# Side-chain swaps in a minibinder against a YdhG-like protein

The target is a YdhG-like domain-containing protein from Alphaproteobacteria.

Target sequence: MDGIGLGGSARSGSRSAETHSGVKNFSAPFVAFGHAEMHTVMMTKKDNHDAYIAAAPEQFRAILGQLRAQLSRALPDAEEVIKYDMPGFQIEETIIAGYAAFSNQCGLYVDPGAIAAHADEIASLKLKASKTGVTFSLSKPITDELVEKLATSSRGKKGF

Starting binder sequence: MSVEELLRRLLKEKLSEEERERYINEIAEKVESDAEETFDAIMSFLNRNEEINLPVLYELMRKLKPVFEKVGFDEYYFEIAEDIIEDMLEEEQ

The predicted pose of the binder on its target:
Amino acid sequence: MDGIGLGGSARSGSRSAETHSGVKNFSAPFVAFGHAEMHTVMMTKKDNHDAYIAAAPEQFRAILGQLRAQLSRALPDAEEVIKYDMPGFQIEETIIAGYAAFSNQCGLYVDPGAIAAHADEIASLKLKASKTGVTFSLSKPITDELVEKLATSSRGKKGF
Amino acid sequence: MSVEELLRRLLKEKLSEEERERYINEIAEKVESDAEETFDAIMSFLNRNEEINLPVLYELMRKLKPVFEKVGFDEYYFEIAEDIIEDMLEEEQ
């Protein structure tokens, strides 16, 4: 029954339950129930963008922070969420952009139409595109300009 | 058995072909009962930065695709997961 993680207060940290959005400053124990079992489970889920970035490979934390900041600037009406263990920017329950870091690379994920519309620019930067995203790393960085273009295009493709 | 334990066994243990098929089938049943929970678990494994059997994960996703489609799961997120796994496989080359 408790499927999707907008439970609790999305706008403020007023609710510190097992839920998720807007609770960026909680300590390692999430959920102020006082139950050790709940605290342990929440720590392993990376339930906000700060926690996700802190758990990412150290070499990527700074560029993920820069990507997060640029996405926030490009999507000022979006809310930060975690969905399927991945950080995202959401407008009216629709994910506009998401990002992730893995052991050797990072990804930015947007509407497939946004990827298609910018395929030439992605290739000119020597970045790899897939149907849903762009792969980047320290050696093959993504630019703030491209991030803004992809985020803005994705927003429009999803009807906002 | 939880979908998380099924995934752990499938992706981190050395399995016979029969065992692999059995676990894949059990995970498909989990998709039918709770696609959201099952997909969340798959993404959790992708985000752990731990060694997992990527070729087997790729096989799992190919076999799960029609099951996720049958239950109306969000195609966008499934495509993201496919793209991530393909990128990881190409990186290993």
């Amino acid at each position: 029954m408790d499927g999707i993680g907008l439970g609790g207060s999305a706008r403020s940290g007023s609710r510190s339950a097992e839920t998720h959005s807007g609770v960026k400053n909680f300590s390692a124990p999430f959920v102020a129930f006082g139950h050790a079992e709940m605290h342990t489970v929440m720590m392993t889920k990376k339930d906000n963008h700060d926690a996700y970035i802190a758990a990412a490979p150290e070499q990527f934390r700074a560029i993920l922070g820069q990507l997060r900041a640029q996405l926030s600037r490009a999507l000022p009406d979006a809310e930060e969420v975690i969905k399927y263990d991945m950080p995202g920017f959401q407008i009216e329950e629709t994910i506009i952009a998401g990002y992730a870091a893995f052991s050797n690379q990072c990804g930015l994920y947007v509407d497939p139409g946004a990827i298609a519309a910018h395929a030439d620019e992605i290739a000119s930067l020597k970045l790899k595109a897939s149907k849903t995203g762009v792969t980047f790393s320290l050696s093959k960085p993504i630019t703030d300009e491209l991030v803004e273009k992809l985020a803005t295009s994705s927003r429009g493709k999803k009807g906002f | 058995m939880s979908v998380e334990e099924l995934l752990r066994r499938l992706l981190k243990e050395k399995l016979s072909e029969e065992e692999r098929e059995r676990y894949i089938n059990e995970i498909a049943e989990k998709v039918e009962s709770d696609a959201e929970e099952t997909f969340d678990a798959i993404m959790s494994f992708l985000n752990r930065n731990e060694e997992i059997n990527l070729p087997v994960l790729y096989e799992l996703m190919r076999k799960l695709k029609p099951v996720f489609e049958k239950v109306g799961f969000d195609e966008y997120y499934f495509e993201i997961a496919e793209d991530i796994i393909e990128d990881m496989l190409e990186e290993e080359q």

All structures and outcomes here are computed predictions, untested by experiment.

## Round 1: Ile80Phe

Does Ile80Phe make this design a weaker binder of the target?

Yes, it is predicted to be weaker. On binder helix 5, Ile80 rests against the target's Met86, Tyr109 and Thr132. Phenylalanine loses Thr132, the binder shifts, and hydrogen bonds to target Val110 and Thr135 break, suggesting the ring is too bulky. The starting design remains the reference, on which swaps are made until one improves on it.

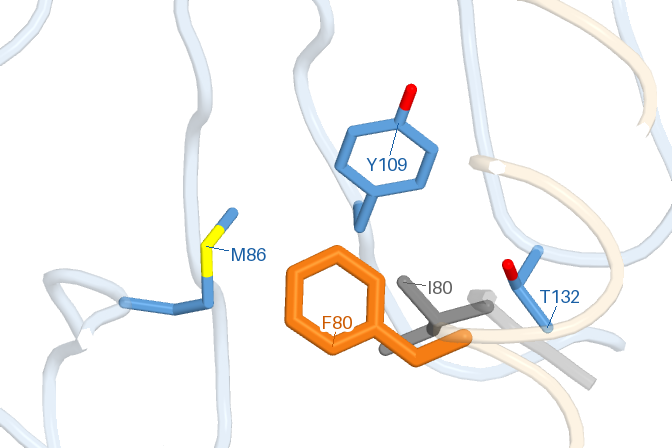
Ile80Phe beside target Met86, Tyr109 and Thr132, with the old side chain gray, the new one orange and target residues blue. These views use one predicted model apiece and draw its polar contacts as dashes; the discussion ignores those that don't recur across predictions.

## Round 2: Glu91Ser

If I introduce Glu91Ser, does binding go down?

No, predicted binding holds steady. Serine gives up a hydrogen bond from the end of binder helix 5 to target Asn104, so that contact seems dispensable. The swap is not kept.

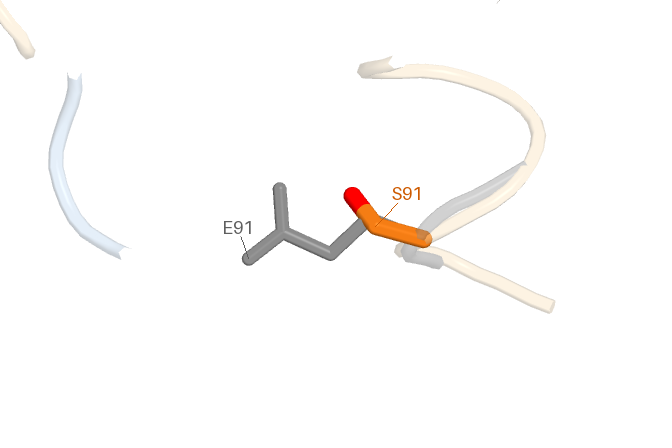
Glu91Ser, with the old binder overlaid on the new pose and no target residue near enough to draw.

## Round 3: Phe39Tyr

Is Phe39Tyr affinity-enhancing, affinity-reducing or neutral?

Affinity-reducing, by prediction. Either ring on binder helix 3 touches target Tyr84, but with tyrosine the binder moves and its Glu36 stops packing there. The added hydroxyl may suit this aromatic contact poorly.

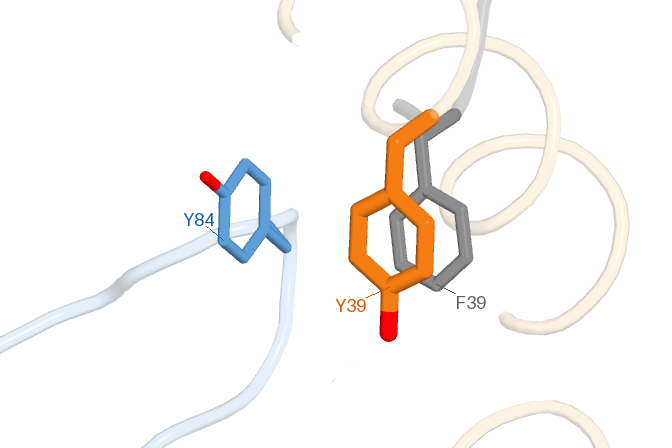
Phe39Tyr beside target Tyr84.

## Round 4: Leu46Val and Phe73Lys

Do Leu46Val and Phe73Lys give better affinity than the reference has?

No, modelled affinity is poorer. The binder's loop residue Phe73 lies against target Tyr84, and its Leu46 grazes target Phe102; neither replacement holds a contact. Binder Asp74 picks up target Lys83 and Tyr84, apparently too little to offset the lost hydrophobic packing. Either swap could be responsible.

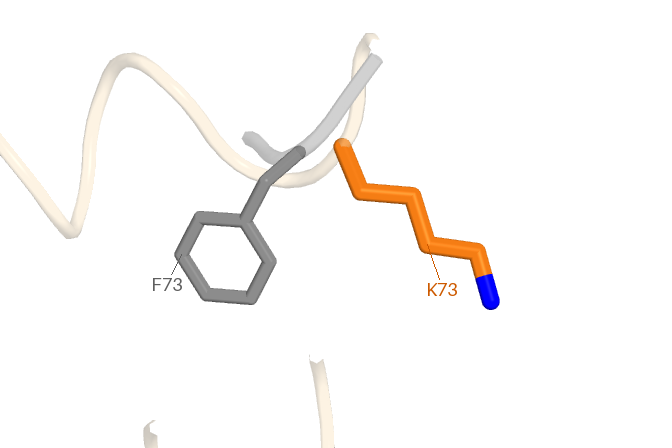
Phe73Lys, with the old binder overlaid on the new pose and no target residue in range.

## Round 5: Asn47Tyr

Can I order Asn47Tyr without worrying about losing binding?

No, binding is expected to drop. Asn47, on binder helix 3, hydrogen-bonds to target Tyr52 and the backbone of target Asp85. Tyrosine finds no lasting contact, probably because it cannot reproduce the short amide's geometry.

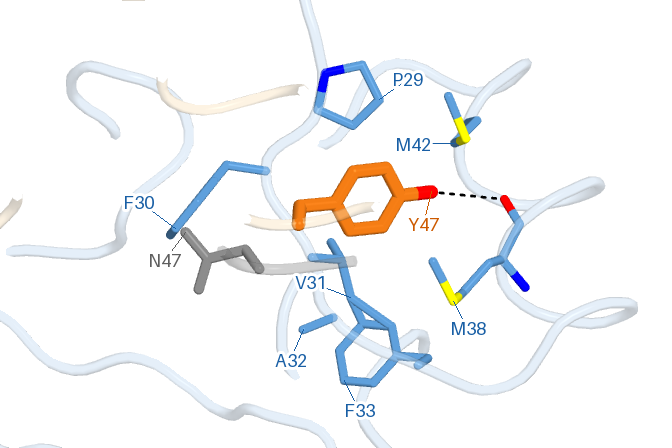
Asn47Tyr with target Pro29 through Phe33, Met38 and Met42.

## Round 6: Ile80Glu and Glu91Asp

Do Ile80Glu and Glu91Asp weaken the binder?

Yes, predicted binding is weaker. Binder Asp91 preserves the bond to target Asn104, while Glu80 loses target Thr132 and sets a charge against target Met86 and Tyr109. Burying that charge is the likelier cause, though neither swap is tried alone.

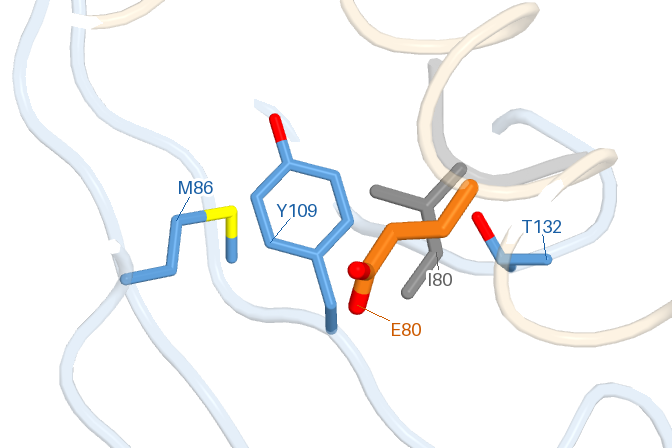
Ile80Glu beside target Met86, Tyr109 and Thr132.

## Round 7: Ser44Asn and Phe73Met

If I introduce Ser44Asn and Phe73Met, does binding fall?

No, computed binding is about level, and the reference stands. Binder Asn44 hydrogen-bonds to target Asp85, which serine only brushes. Binder Met73 stays against target Tyr84, unlike the earlier lysine, suggesting a nonpolar chain can substitute for the ring.

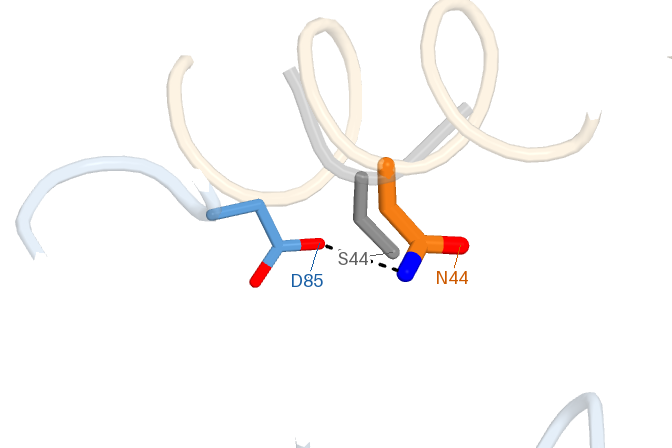
Ser44Asn beside target Asp85.

## Round 8: Met88Tyr

Does Met88Tyr enhance affinity, reduce it or leave it alone?

It reduces predicted affinity. Both side chains reach target Phe102 from helix 5, but binder Tyr76 loses its hydrogen bond to the backbone of target Val110. The stiffer ring may disturb how the helix sits.

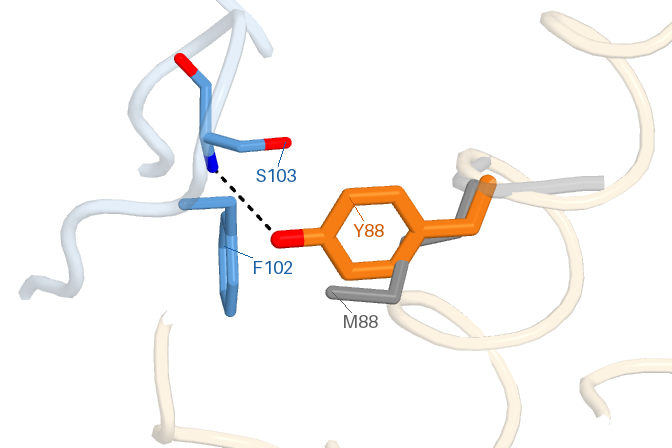
Met88Tyr beside target Phe102 and Ser103.

## Round 9: Arg8Glu and Tyr76Trp

Do Arg8Glu and Tyr76Trp give better affinity than the reference has?

Yes, modelled affinity is better, and both enter the reference. On binder helix 5, tryptophan keeps tyrosine's contacts with target Ile95, Val110 and Pro112, including the backbone hydrogen bond, and adds target Tyr109 and Thr132. Binder position 8 has no stable contact before or after, so the broader ring plausibly explains the gain, although the swaps are not separated.

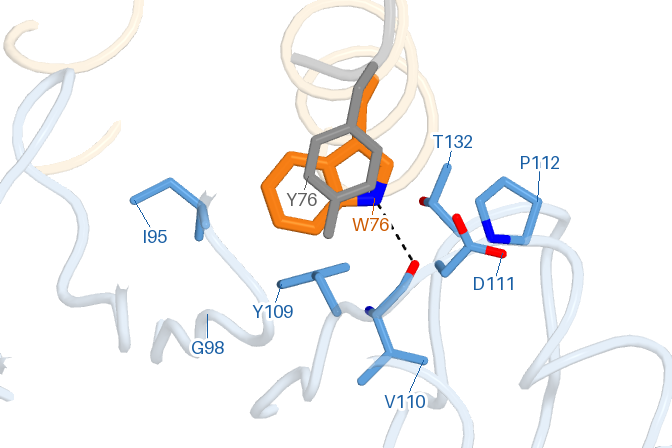
Tyr76Trp among target Ile95, Tyr109, Val110, Pro112 and Thr132.

## Round 10: Ile84Glu and Asp87Val

Can I order Ile84Glu with Asp87Val and count on keeping binding?

No, binding is predicted to fall. Binder Glu84 keeps target Phe102 but loses Tyr109. Binder Val87 forfeits a salt bridge to target Lys128 and a hydrogen bond to target Thr135, and the binder shifts. Both helix 5 swaps look mismatched: a charge facing aromatic rings, and a hydrocarbon facing polar partners.

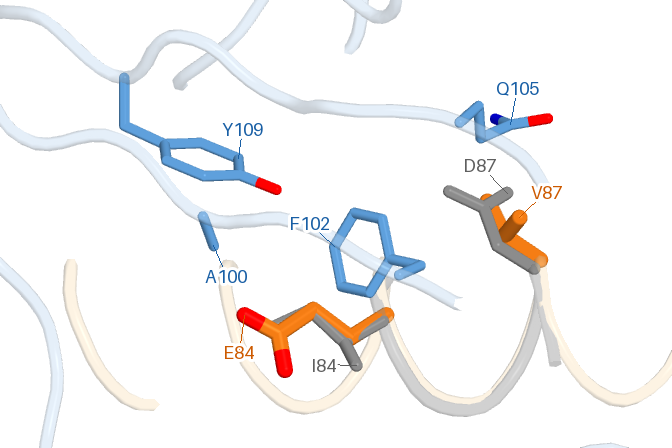
Ile84Glu and Asp87Val with target Ala100, Phe102, Gln105 and Tyr109, the old binder overlaid on the new pose.

## Round 11: Tyr77Arg and Ile84Met

Do Tyr77Arg and Ile84Met make this a weaker binder?

Yes, far weaker in the prediction. Binder Tyr77 spans target Lys83, Tyr84, Met86 and Ile95, whereas arginine retains only Tyr84. Binder Met84 keeps isoleucine's partners and adds target Met86. Suspicion therefore falls on the arginine, a positive charge at a largely hydrophobic patch beside a lysine, but its effect is not isolated.

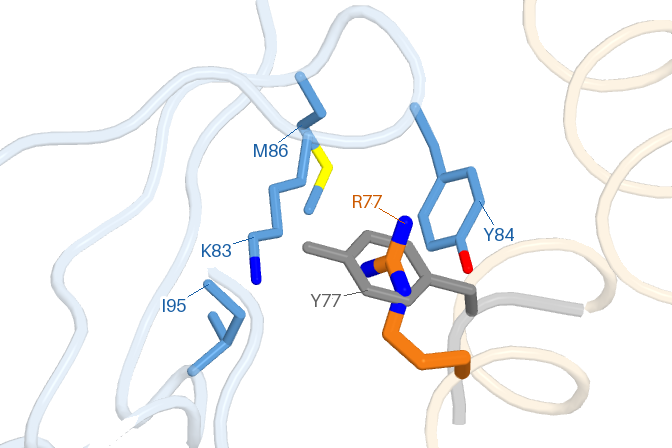
Tyr77Arg with target Lys83, Tyr84, Met86 and Ile95.

## Round 12: Ser44Thr

So if I introduce Ser44Thr, does binding go down?

No, predicted binding goes up, and the swap joins the reference. Serine on binder helix 3 only skims target Asp85; threonine settles against both Asp85 and Met43 of the target as the binder repositions. Its extra methyl group probably supplies packing that serine cannot.

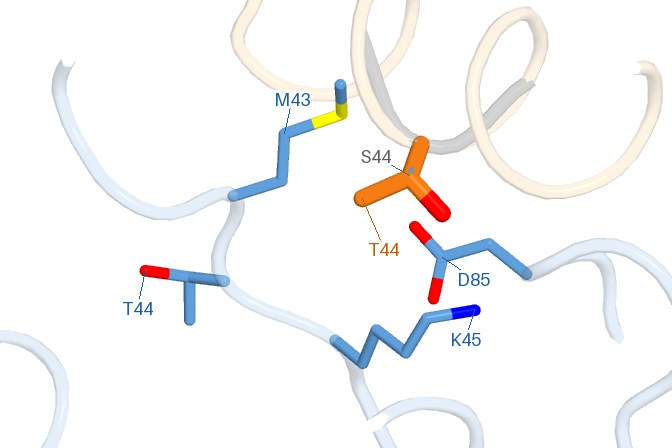
Ser44Thr with target Met43, Thr44, Lys45 and Asp85, the old binder overlaid on the new pose.

## Round 13: Lys12Leu and Asn49Ala

Is the pair Lys12Leu and Asn49Ala affinity-enhancing, affinity-reducing or neutral?

Affinity-reducing, as computed. Binder position 12 has no regular target partner either way. The binder's loop residue Asn49 lightly touches target Pro57, Ala101, Phe102 and Ser103; alanine loses these contacts, which may contribute to the binder's change of position.

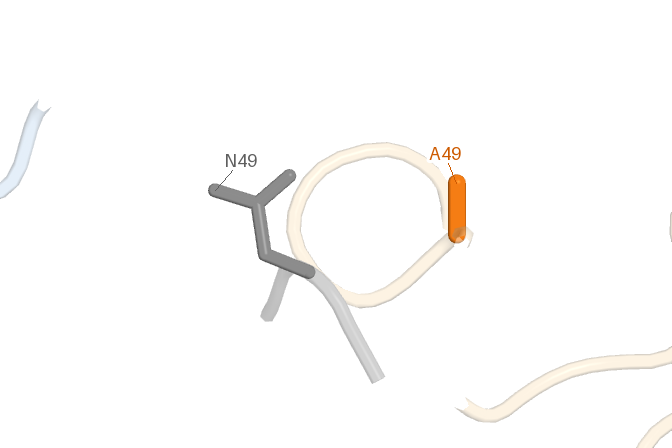
Asn49Ala, with the old binder overlaid on the new pose and no target residue close enough to show.

## Round 14: Asp87Val

Does Asp87Val alone give better affinity than the reference has?

No, predicted affinity is poorer. Valine gains contact with target Phe102 but cannot form aspartate's bonds to target Lys128 and Thr135, and the binder shifts. Those polar links appear to be worth more than the added hydrophobic contact.

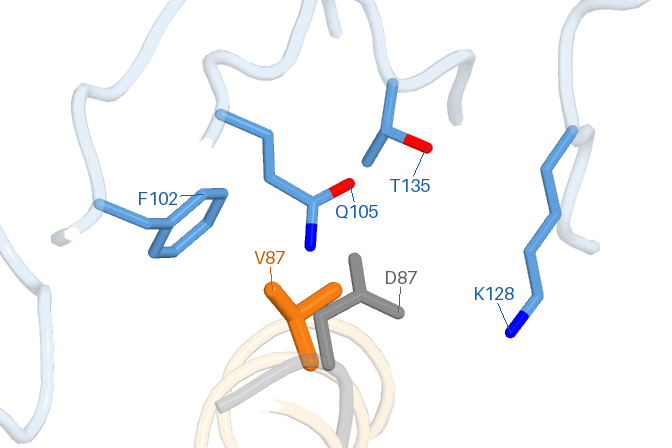
Asp87Val with target Phe102, Gln105, Lys128 and Thr135.

## Round 15: Lys12Leu

Can I order Lys12Leu by itself without risking binding?

No, binding is expected to decline. Neither side chain on binder helix 1 engages the target, yet the binder moves and loses packing against target Phe102 and Gln105. Contacts at position 12 do not explain this.

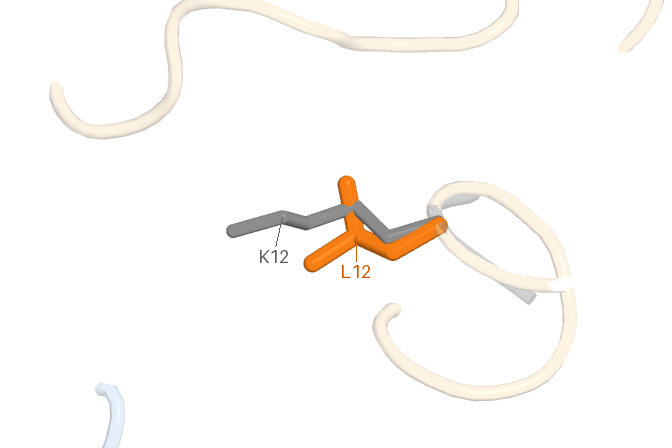
Lys12Leu, with no target residue near enough to draw.

## Round 16: Glu79Asp

Does Glu79Asp weaken binding to the target?

No, modelled binding is essentially unchanged, and the reference stays. The shorter acid on binder helix 5 loses touch with target Thr132 but keeps the salt bridge to target Lys131. Charge seems to matter more than reach here.

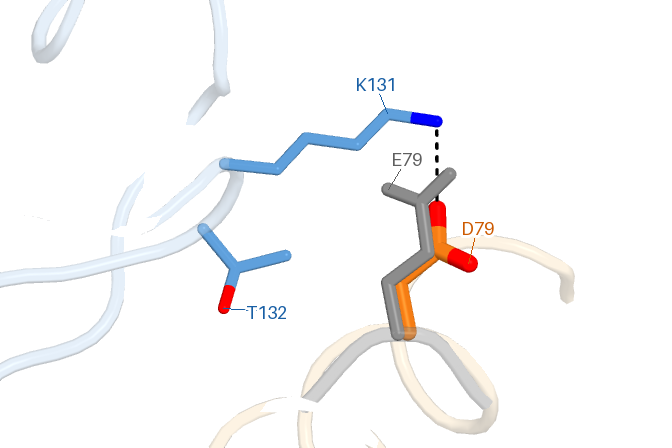
Glu79Asp beside target Lys131 and Thr132.

## Round 17: Asn49Ala

If I introduce only Asn49Ala, does binding go down?

Yes, predicted binding drops. The light contacts around target Phe102 vanish again, the binder shifts, and its Glu79 and Glu91 stop packing against target Thr132 and Asn104, respectively. Asparagine may help shape or seat this binder loop.

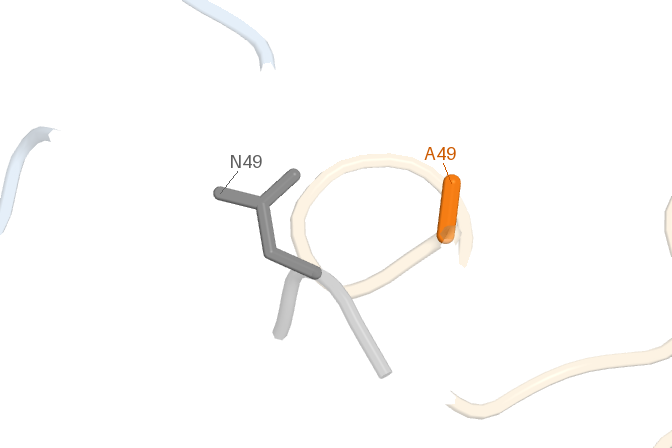
Asn49Ala, with the old binder overlaid on the new pose and no target residue in range.

## Round 18: Lys12Leu and Glu50Ser

Do Lys12Leu and Glu50Ser together enhance affinity, reduce it or leave it alone?

They reduce computed affinity. Neither binder position holds a target contact, but the binder shifts and its Met88 leaves target Phe102. Lys12Leu is unfavorable alone, so the effect of Glu50Ser remains unknown.

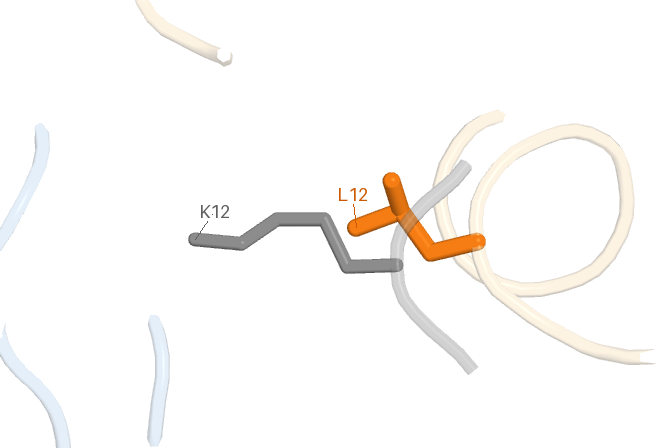
Lys12Leu, with no target residue close enough to show.

## What does this target want from a binder?

The best design carries Arg8Glu, Ser44Thr and Tyr76Trp. It is predicted to bind far better than the start, with a confidently modelled interface in which its Glu8 now touches target His39.

Final binder sequence: MSVEELLERLLKEKLSEEERERYINEIAEKVESDAEETFDAIMTFLNRNEEINLPVLYELMRKLKPVFEKVGFDEWYFEIAEDIIEDMLEEEQ

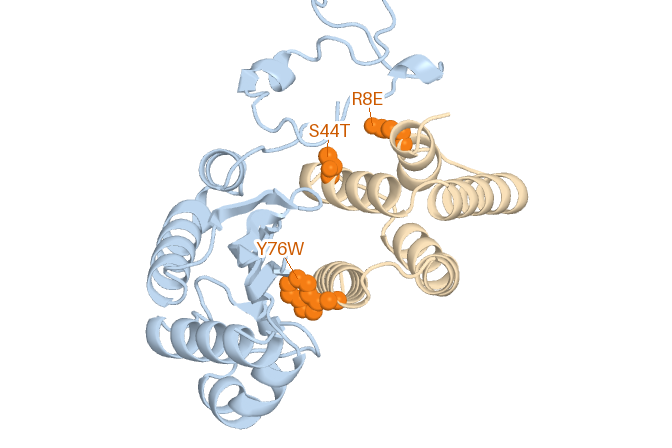
The final complex, with the target pale blue, the binder pale orange and the side chains from Arg8Glu, Ser44Thr and Tyr76Trp as orange spheres.

The predictions favor a hydrophobic face on binder helix 5, covering target Met86, Ile95, Phe102 and Tyr109. That means large aromatics at binder positions 76 and 77, isoleucines at 80 and 84, and methionine at 88. Alongside, they favor binder Asp87 facing target Lys128 and Thr135, and either acid at binder position 79 facing target Lys131. Binder position 91 tolerates serine.

Around target Tyr84, they favor binder Phe39 and a nonpolar residue at binder position 73. Near target Asp85, the binder's compact, polar Thr44 and Asn47 fare best.

In the binder, the predictions argue against new aromatic rings at 47, 80 or 88, tyrosine at 39, and valine at 87. Charges at 73, 77, 80 and 84 also look unfavorable, though each is tried only alongside another swap. Binder Lys12 and Asn49 are worth keeping too: having little contact with the target does not make a position free to change.